# Side-chain swaps in a nanobody against Spiroplasma L7Ae

A phenylalanine projecting from a helix marks the modelled binding site on the putative 50S ribosomal protein L7Ae of Spiroplasma. The binder is a nanobody (VHH). All structures and outcomes below are computational predictions, and real binding may differ.

Target: MDEKGYNYLGLAMKARKISTGSTLLEQIKKKKVFLVLSVKTMGQTQEKRFSQKCFFYQIPYFNLLNETTLYEKLGINNIKVFGITDINLAKQIIGLITM

Starting nanobody: QVQLVETGGGLVQAGGSLRLSCVASGGTSIIYSMGWFRQAPGKERDFVAGINLRNGNTYYQDSVKGRFTISRDNAKNTVYLQMNSLKPEDTAVYYCKALVLYLEGSWVSESVWGRGTLVTVSS

Modelled complex:
């Protein structure tokens, strides 16, 4: 994902339009999440867990985030999976990923 | 629009094997994930196996792990389900599902389903 994609992720965080941590899977089940992004280096067990849930609940899932870039651009070092809860922000990010 | 066609179903004895195929066609814009569900008579449609088409990662329901293998052939827009060591409880209609990005209007993603292929496992 390019610099523009990380800027949109940062905007989503500032606007409180993300879901992380222990509530993310429940919000996926409730269809409150329009896009899930994870770091490339996430452990295989968690990777499969989110892949399966996103497949079941019809939510786009991409394991493409770089941990170094998350830290350098956004100050993030303890979050590995992000749910985007705003459809317009999700569409912007998906557009950048699929260019 | 995306269309899915399943093939490979049939009658097989317990312990036998079958290979299901799902061919995607009809302007396959951005299909980002595919997989299989099954529905036995009088039961809900249950997840069987899935594959992420970007990274190739696969995931399975516990009851089929070690017996079923999902795979893909990107050149043919096809996903396969190799079913080994079949049991009578595997009898069901098997449905292919694809997740397609759809960014027009108020939608992000849609599910596309095939018609299903019947698998019957006799004892």
């Amino acid at each position: 994902m390019d610099e523009k994609g990380y800027n949109y992720l940062g905007l989503a965080m500032k606007a409180r339009k993300i879901s992380t941590g222990s509530t993310l899977l429940e919000q996926i089940k409730k269809k409150k999440v329009f896009l899930v992004l994870s770091v490339k280096t996430m452990g295989q067990t968690q990777e499969k867990r989110f892949s399966q849930k996103c497949f079941f609940y019809q939510i786009p899932y991409f394991n493409l985030l770089n941990e170094t870039t998350l830290y350098e651009k956004l100050g993030i070092n303890n979050i590995k999976v992000f749910g985007i809860t705003d459809i317009n922000l999700a569409k912007q990010i998906i557009g950048l990923i699929t260019m | 629009q995306v269309q899915l066609v399943e093939t490979g179903g049939g009658l097989v004895q317990a312990g036998g094997s079958l290979r299901l195929s799902c061919v995607a066609s009809g302007g396959t814009s951005i299909i980002y994930s595919m997989g299989w569900f099954r529905q036995a008579p009088g039961k809900e449609r249950d997840f069987v196996a899935g594959i992420n088409l970007r990274n190739g990662n696969t995931y399975y329901q516990d009851s089929v792990k070690g017996r079923f293998t999902i795979s893909r052939d990107n050149a043919k827009n096809t996903v396969y389900l190799q079913m080994n060591s079949l049991k009578p409880e595997d009898t069901a209609v098997y449905y292919c599902k694809a997740l397609v990005l759809y960014l027009e209007g108020s939608w992000v993603s849609e599910s596309v389903w095939g018609r299903g292929t019947l698998v019957t496992v006799s004892s």

Numbering is sequential along each chain and follows no antibody scheme. At the start, that phenylalanine, target Phe55, is surrounded by binder Ser33, Phe37, Phe47, Tyr59, Lys97 and Leu99. CDR2 runs along the same helix, while CDR3 reaches across target Pro60 to a second helix bearing Lys91 and Ile94. Every swap is in the binder, and each design is compared with its parent, the best design up to that point.

## Ser109 to Asp

Ser109 to Asp, in CDR3, is predicted to be strongly deleterious. The serine rests against target Pro60, whereas the aspartate design cannot be placed reliably on the target. A larger, charged group may be hard to accommodate beside the nonpolar proline ring.

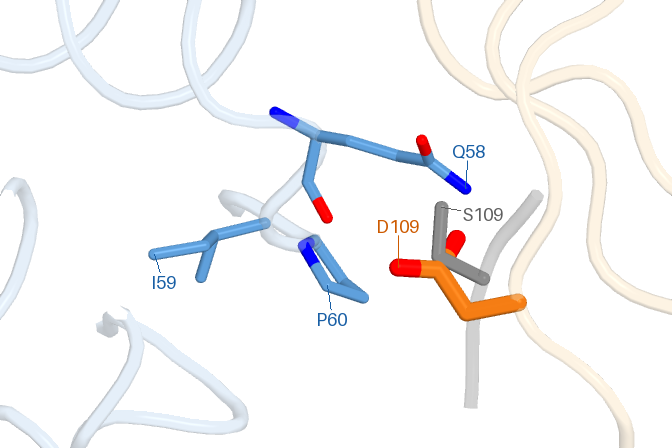
Ser109 to Asp near target Gln58, Ile59 and Pro60, with the old side chain gray, the new one orange and target residues blue. The close-ups each come from a single predicted structure, whose polar contacts are dashed; the text follows the consensus of the predictions, so the two can differ.

## Trp107 to Glu and Ser111 to Tyr

With Trp107 to Glu and Ser111 to Tyr, both in CDR3, the design underperforms in silico. Trp107 only grazes target Ile87 and Lys91, while Glu107 hydrogen-bonds to Lys91 through its backbone. Tyr111 still touches target Gln58 but trades the serine's hydrogen bond there for one to target Lys31. The binder shifts and its framework loses contact with target Gln52, Phe55 and Phe56, which may outweigh the new bonds.

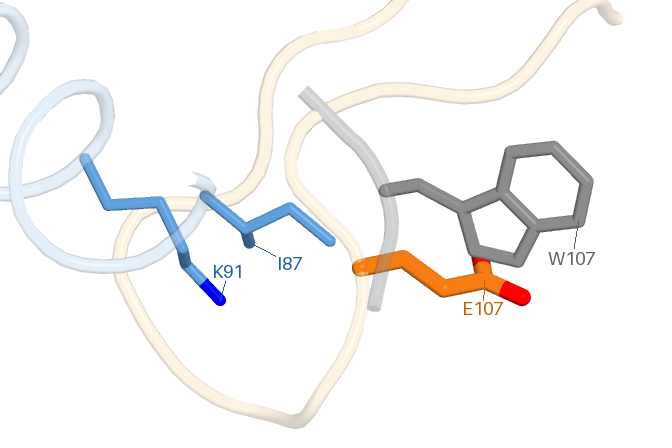
Trp107 to Glu beside target Ile87 and Lys91.

## Val108 to Thr

Val108 to Thr is heavily disfavored by the calculation. This CDR3 valine sits among target Phe34, Pro60, Lys91 and Ile94, and the threonine design yields no dependable binding arrangement. The swap exchanges a methyl for a hydroxyl in largely nonpolar surroundings, but there are no new contacts to show why this parent responds so badly.

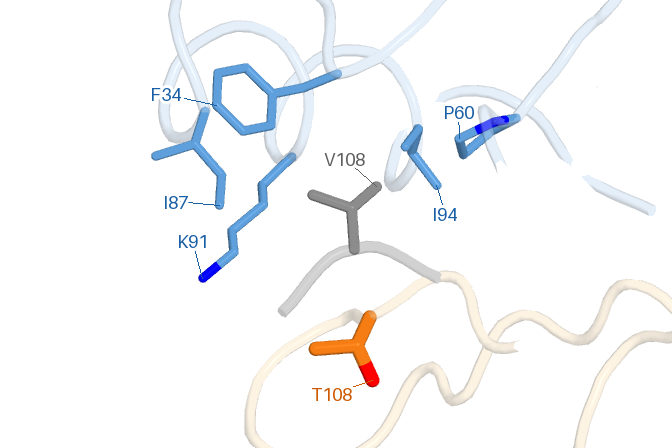
Val108 to Thr among target Phe34, Pro60, Ile87, Lys91 and Ile94.

## Ser106 to Gly

Ser106 to Gly is predicted to be deleterious. The serine merely brushes target Ile87 and Lys91, and glycine makes no lasting contact. Elsewhere in CDR3, Trp107 gains target Ile94, but Leu101 leaves target Pro60 and Lys97 and Leu103 lose hydrogen bonds. Glycine's flexibility may loosen the loop.

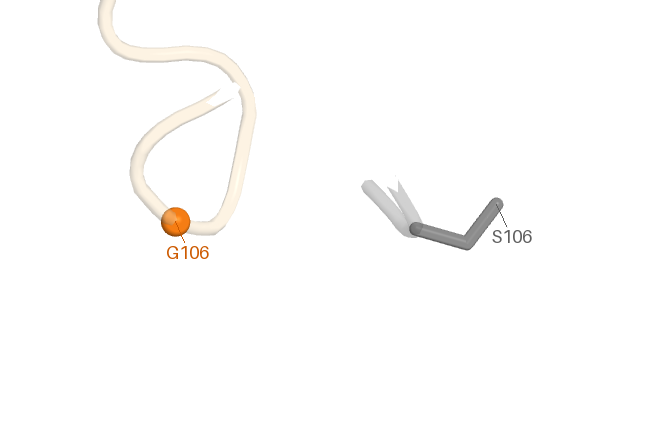
Ser106 to Gly, with the old binder laid onto the new pose and no target residue near enough to draw.

## Tyr32 to Arg

Tyr32 to Arg, in CDR1, is predicted to be neutral. Tyrosine lies against target Pro60, while arginine reaches target Phe62, and binder Phe47 picks up target Phe56. One modest contact appears to substitute for another.

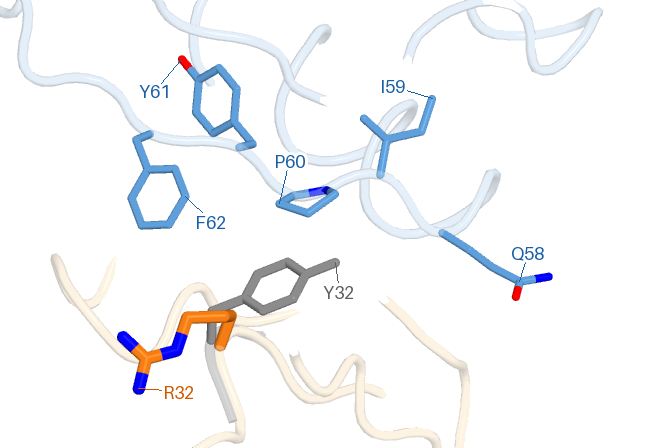
Tyr32 to Arg beside target Pro60, Tyr61 and Phe62.

## Asn55 to Gln and Ser111 to Leu

Together, Asn55 to Gln in CDR2 and Ser111 to Leu in CDR3 underperform by a wide margin in silico. The old residues hydrogen-bond to target Asn63 and Gln58, respectively, and their replacements only touch those partners. Binder Tyr32 gains contacts, but Lys97 and Leu99 lose their hold on target Phe55. Either swap could be responsible.

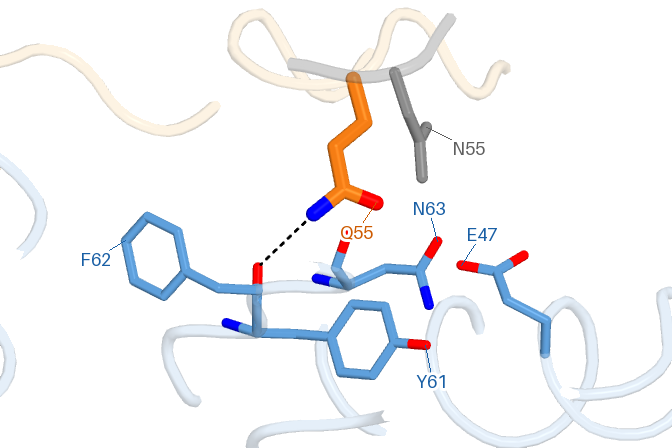
Asn55 to Gln near target Glu47, Phe62 and Asn63.

## Ser111 to Tyr

Ser111 to Tyr alone is strongly disfavored by the calculation. The serine's hydrogen bond to target Gln58 gives way to a design with no trustworthy placement, possibly because the ring is too bulky here. The penalty is milder when Glu107 accompanies it, so the effect seems to depend on the rest of the loop.

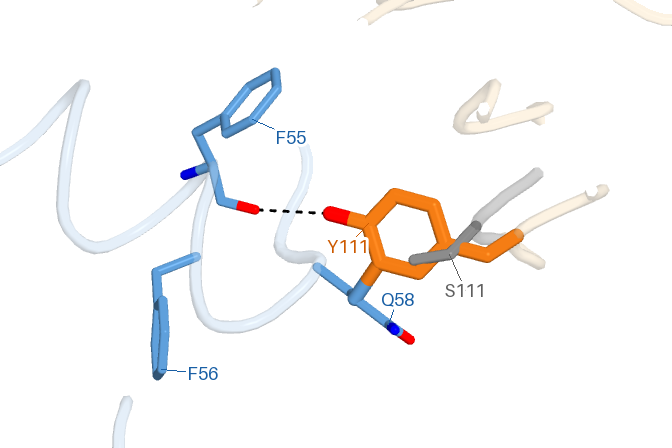
Ser111 to Tyr near target Phe55, Phe56 and Gln58.

## Tyr32 to Asn

Tyr32 to Asn is predicted to be highly beneficial. In place of the ring's contact with target Pro60, asparagine hydrogen-bonds to the backbone of target Tyr61. Binder Leu99 gains target Ile59, although Leu101 loses target Ile94. A short amide plausibly fits this strand backbone better than tyrosine or the long arginine. This design becomes the parent.

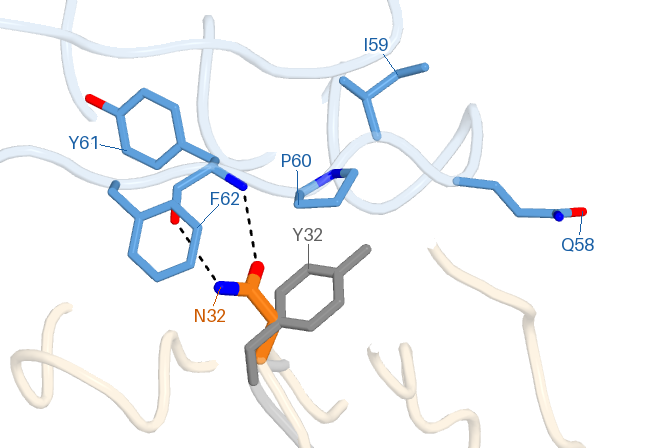
Tyr32 to Asn beside target Pro60, Tyr61 and Phe62.

## Leu99 to Phe and Ser109 to Asp

The CDR3 pair Leu99 to Phe and Ser109 to Asp greatly underperforms in silico. Leu99 touches target Phe55, Gln58 and Ile59, while the larger ring gives up Phe55 for Pro60. Ser109, which in this parent hydrogen-bonds to the target's Gln58 backbone, is replaced by an aspartate that stays clear of the target. The binder moves and Asn32 loses its bond. Asp109 is already costly alone, so the effect of Phe99 remains uncertain.

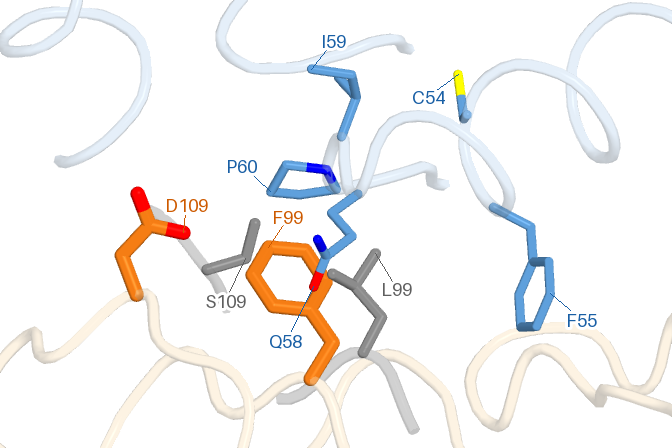
Leu99 to Phe and Ser109 to Asp near target Phe55, Gln58, Ile59 and Pro60.

## Leu103 to Arg

The calculation disfavors Leu103 to Arg in CDR3. Leucine leans on target Lys91 and Ile94, whereas arginine finds no stable partner, and binder Gly105 loses its backbone bond to Lys91. A positive charge probably suits neither the nonpolar isoleucine nor the like-charged lysine.

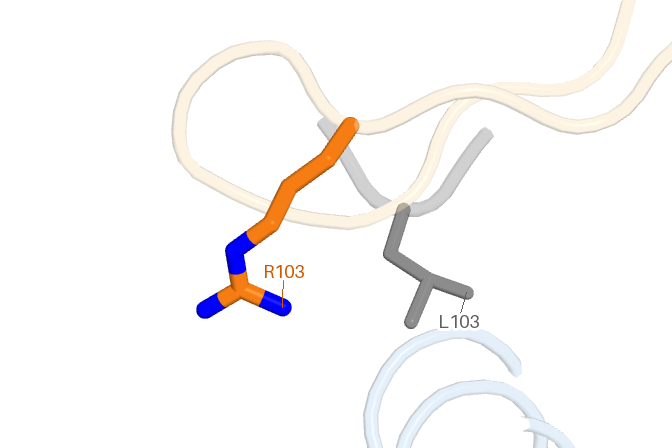
Leu103 to Arg, with the old binder superposed on the new pose and no target residue close enough to show.

## Tyr59 to Leu

Tyr59 to Leu, in CDR2, is predicted to be severely deleterious. The tyrosine spans target Lys48, Ser51, Gln52 and Phe55, but leucine reaches only Gln52. Framework Phe37 and Phe47 also lose contacts, suggesting that the broad ring helps seat the binder along this helix.

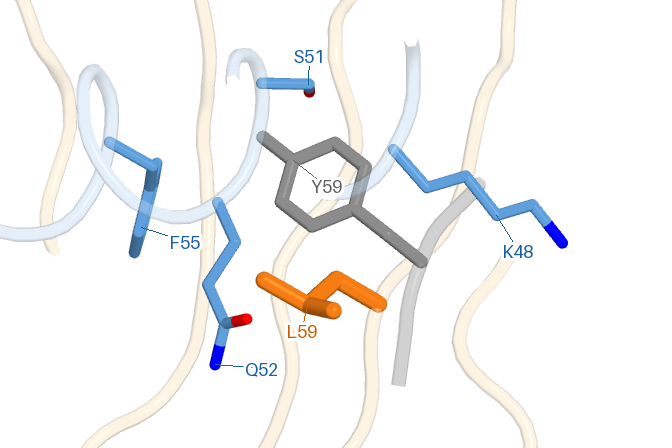
Tyr59 to Leu against target Lys48, Ser51, Gln52 and Phe55.

## Thr58 to Trp and Tyr59 to Leu

Combining Thr58 to Trp with Tyr59 to Leu in CDR2 is sharply disfavored by the calculation. The backbone bond from Thr58 to target Lys48 disappears, and tryptophan adds no persistent contact. Leu59 covers only target Ser51 and Gln52. A large ring next door evidently does not make up for the missing tyrosine.

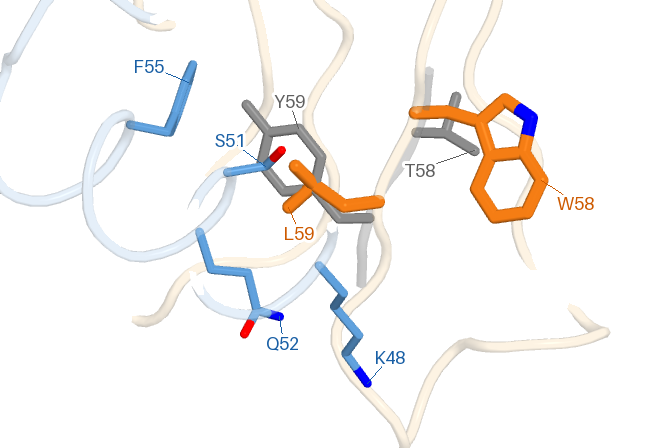
Thr58 to Trp and Tyr59 to Leu near target Lys48, Ser51, Gln52 and Phe55.

## Tyr59 to Gln and Val108 to Asp

The design with Tyr59 to Gln and Val108 to Asp underperforms drastically in silico. No credible complex emerges. Glutamine removes the ring from the target's Phe55 helix, and aspartate brings charge to the nonpolar patch around target Phe34 and Ile94. Both are plausible causes and cannot be separated here.

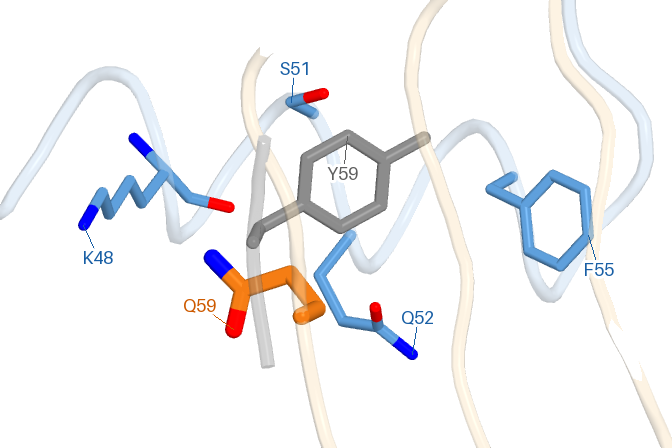
Tyr59 to Gln near target Lys48, Ser51, Gln52 and Phe55.

## Trp107 to Arg and Val108 to Thr

With Trp107 to Arg and Val108 to Thr, the design outperforms its parent in silico. Arginine, like tryptophan, only skims target Ile87 and Lys91. Threonine keeps the valine's contacts with target Phe34, Pro60 and Ile94, drops Ile87 and Lys91, and hydrogen-bonds to the Phe34 backbone. Binder Leu101 also gains target Phe62.

The new bond may help, but Thr108 alone fares very poorly in the starting design. Its success here could depend on Arg107, Asn32 or both. The two swaps pass into the new parent.

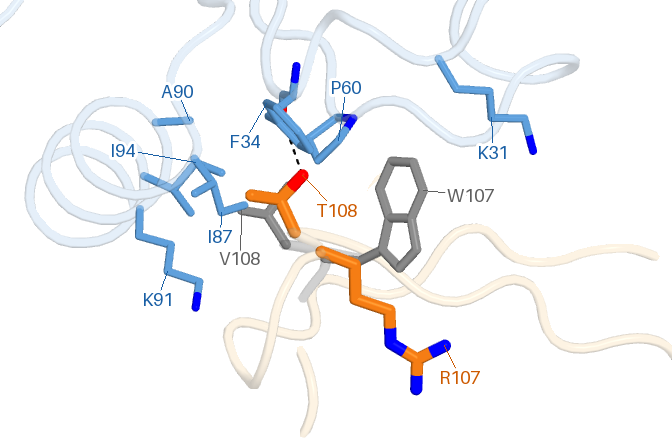
Trp107 to Arg and Val108 to Thr near target Phe34, Pro60, Ile87, Lys91 and Ile94.

## Tyr59 to Thr and Thr108 to Trp

Tyr59 to Thr with Thr108 to Trp is predicted to be highly deleterious. Trp108 retains the bond to target Phe34 and spreads onto target Ile87, Ala90 and Lys91. Thr59, however, keeps only target Gln52, and binder Thr58 loses its bond to target Lys48. The pattern resembles the Leu59 designs, although tryptophan's bulk may also contribute.

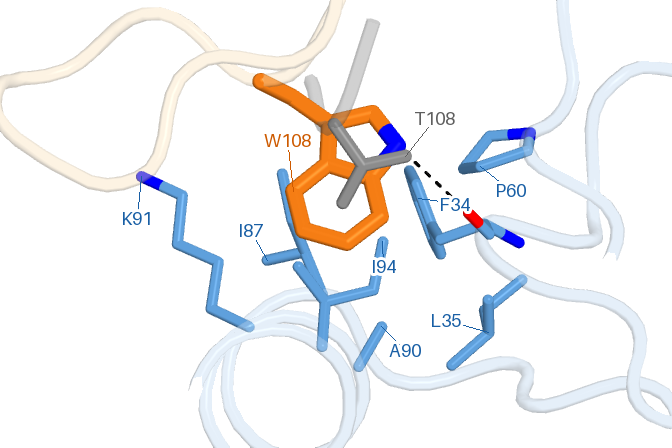
Thr108 to Trp among target Phe34, Pro60, Ile87, Ala90, Lys91 and Ile94.

## Ser111 to Asp

Ser111 to Asp performs on a par with the parent in silico. Both residues touch target Gln58 without hydrogen-bonding to it in this background, and binder Leu99 gains target Pro60. The position appears to accept a compact side chain even when it is charged. The parent is retained.

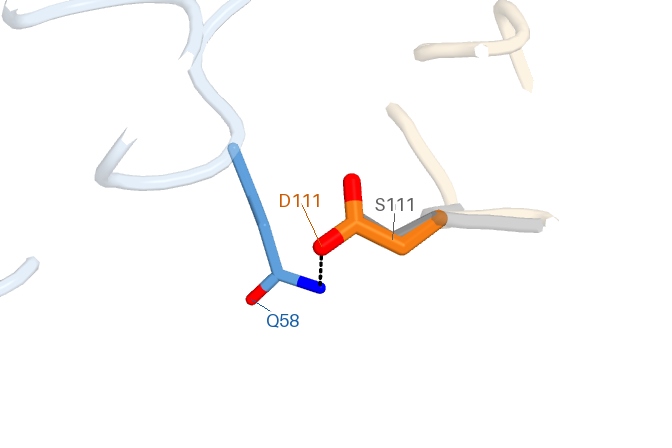
Ser111 to Asp beside target Gln58.

## Tyr102 to Thr and Ser109 to Gly

The CDR3 swaps Tyr102 to Thr and Ser109 to Gly are predicted to be neutral together. Neither residue at binder position 102 engages the target consistently. Glycine gives up the serine's bond to the target's Gln58 backbone and most of its contact with Pro60, but a new bond from the Ser111 backbone to Gln58 may compensate. The parent is unchanged.

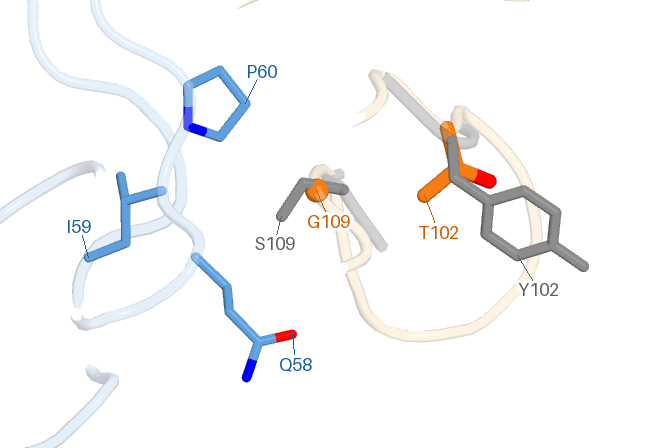
Tyr102 to Thr and Ser109 to Gly, with target Gln58, Ile59 and Pro60.

## The final design

The best design carries Tyr32 to Asn, Trp107 to Arg and Val108 to Thr. It far outperforms the starting nanobody in silico, and its interface is predicted with confidence.

Final nanobody: QVQLVETGGGLVQAGGSLRLSCVASGGTSIINSMGWFRQAPGKERDFVAGINLRNGNTYYQDSVKGRFTISRDNAKNTVYLQMNSLKPEDTAVYYCKALVLYLEGSRTSESVWGRGTLVTVSS

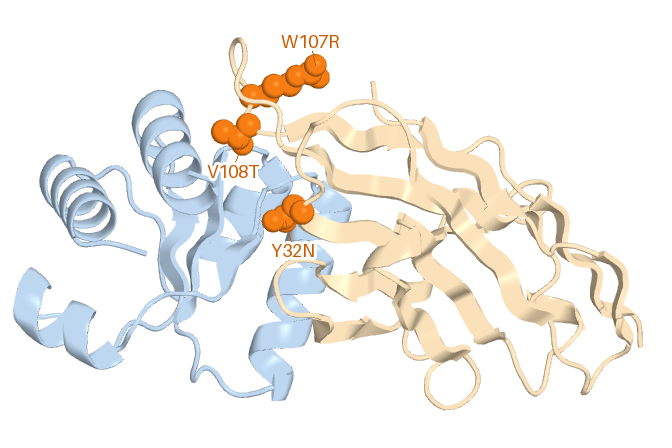
The final complex, with the target pale blue, the binder pale orange and the side chains that differ from the start as orange spheres.

## What the predictions favor

Around target Phe55, the predictions favor a broad aromatic at binder position 59, supported by framework Phe37 and Phe47 and by Lys97 and Leu99. Every design that replaces Tyr59 is heavily penalized. The final model also keeps hydrogen bonds from binder Asn55, Asn57 and Thr58 to target Asn63, Glu47 and Lys48, respectively.

Along the target's strands, short polar side chains that reach the backbone are favored. Asn32, bonded to target Tyr61, gives the clearest gain. Thr108 bonds to target Phe34 while preserving nonpolar contact, but it is favored only in the design that also has Asn32 and Arg107.

In the rest of CDR3, the calculation prefers nonpolar Leu103 against target Lys91 and Ile94, serine over glycine at 106, and compact residues at 109 and 111 near target Gln58 and Pro60. The swaps to avoid include arginine at 103, aspartate at 109 and tyrosine at 111. Contacts gained elsewhere do not rescue designs that loosen their hold on the target's Phe55 helix.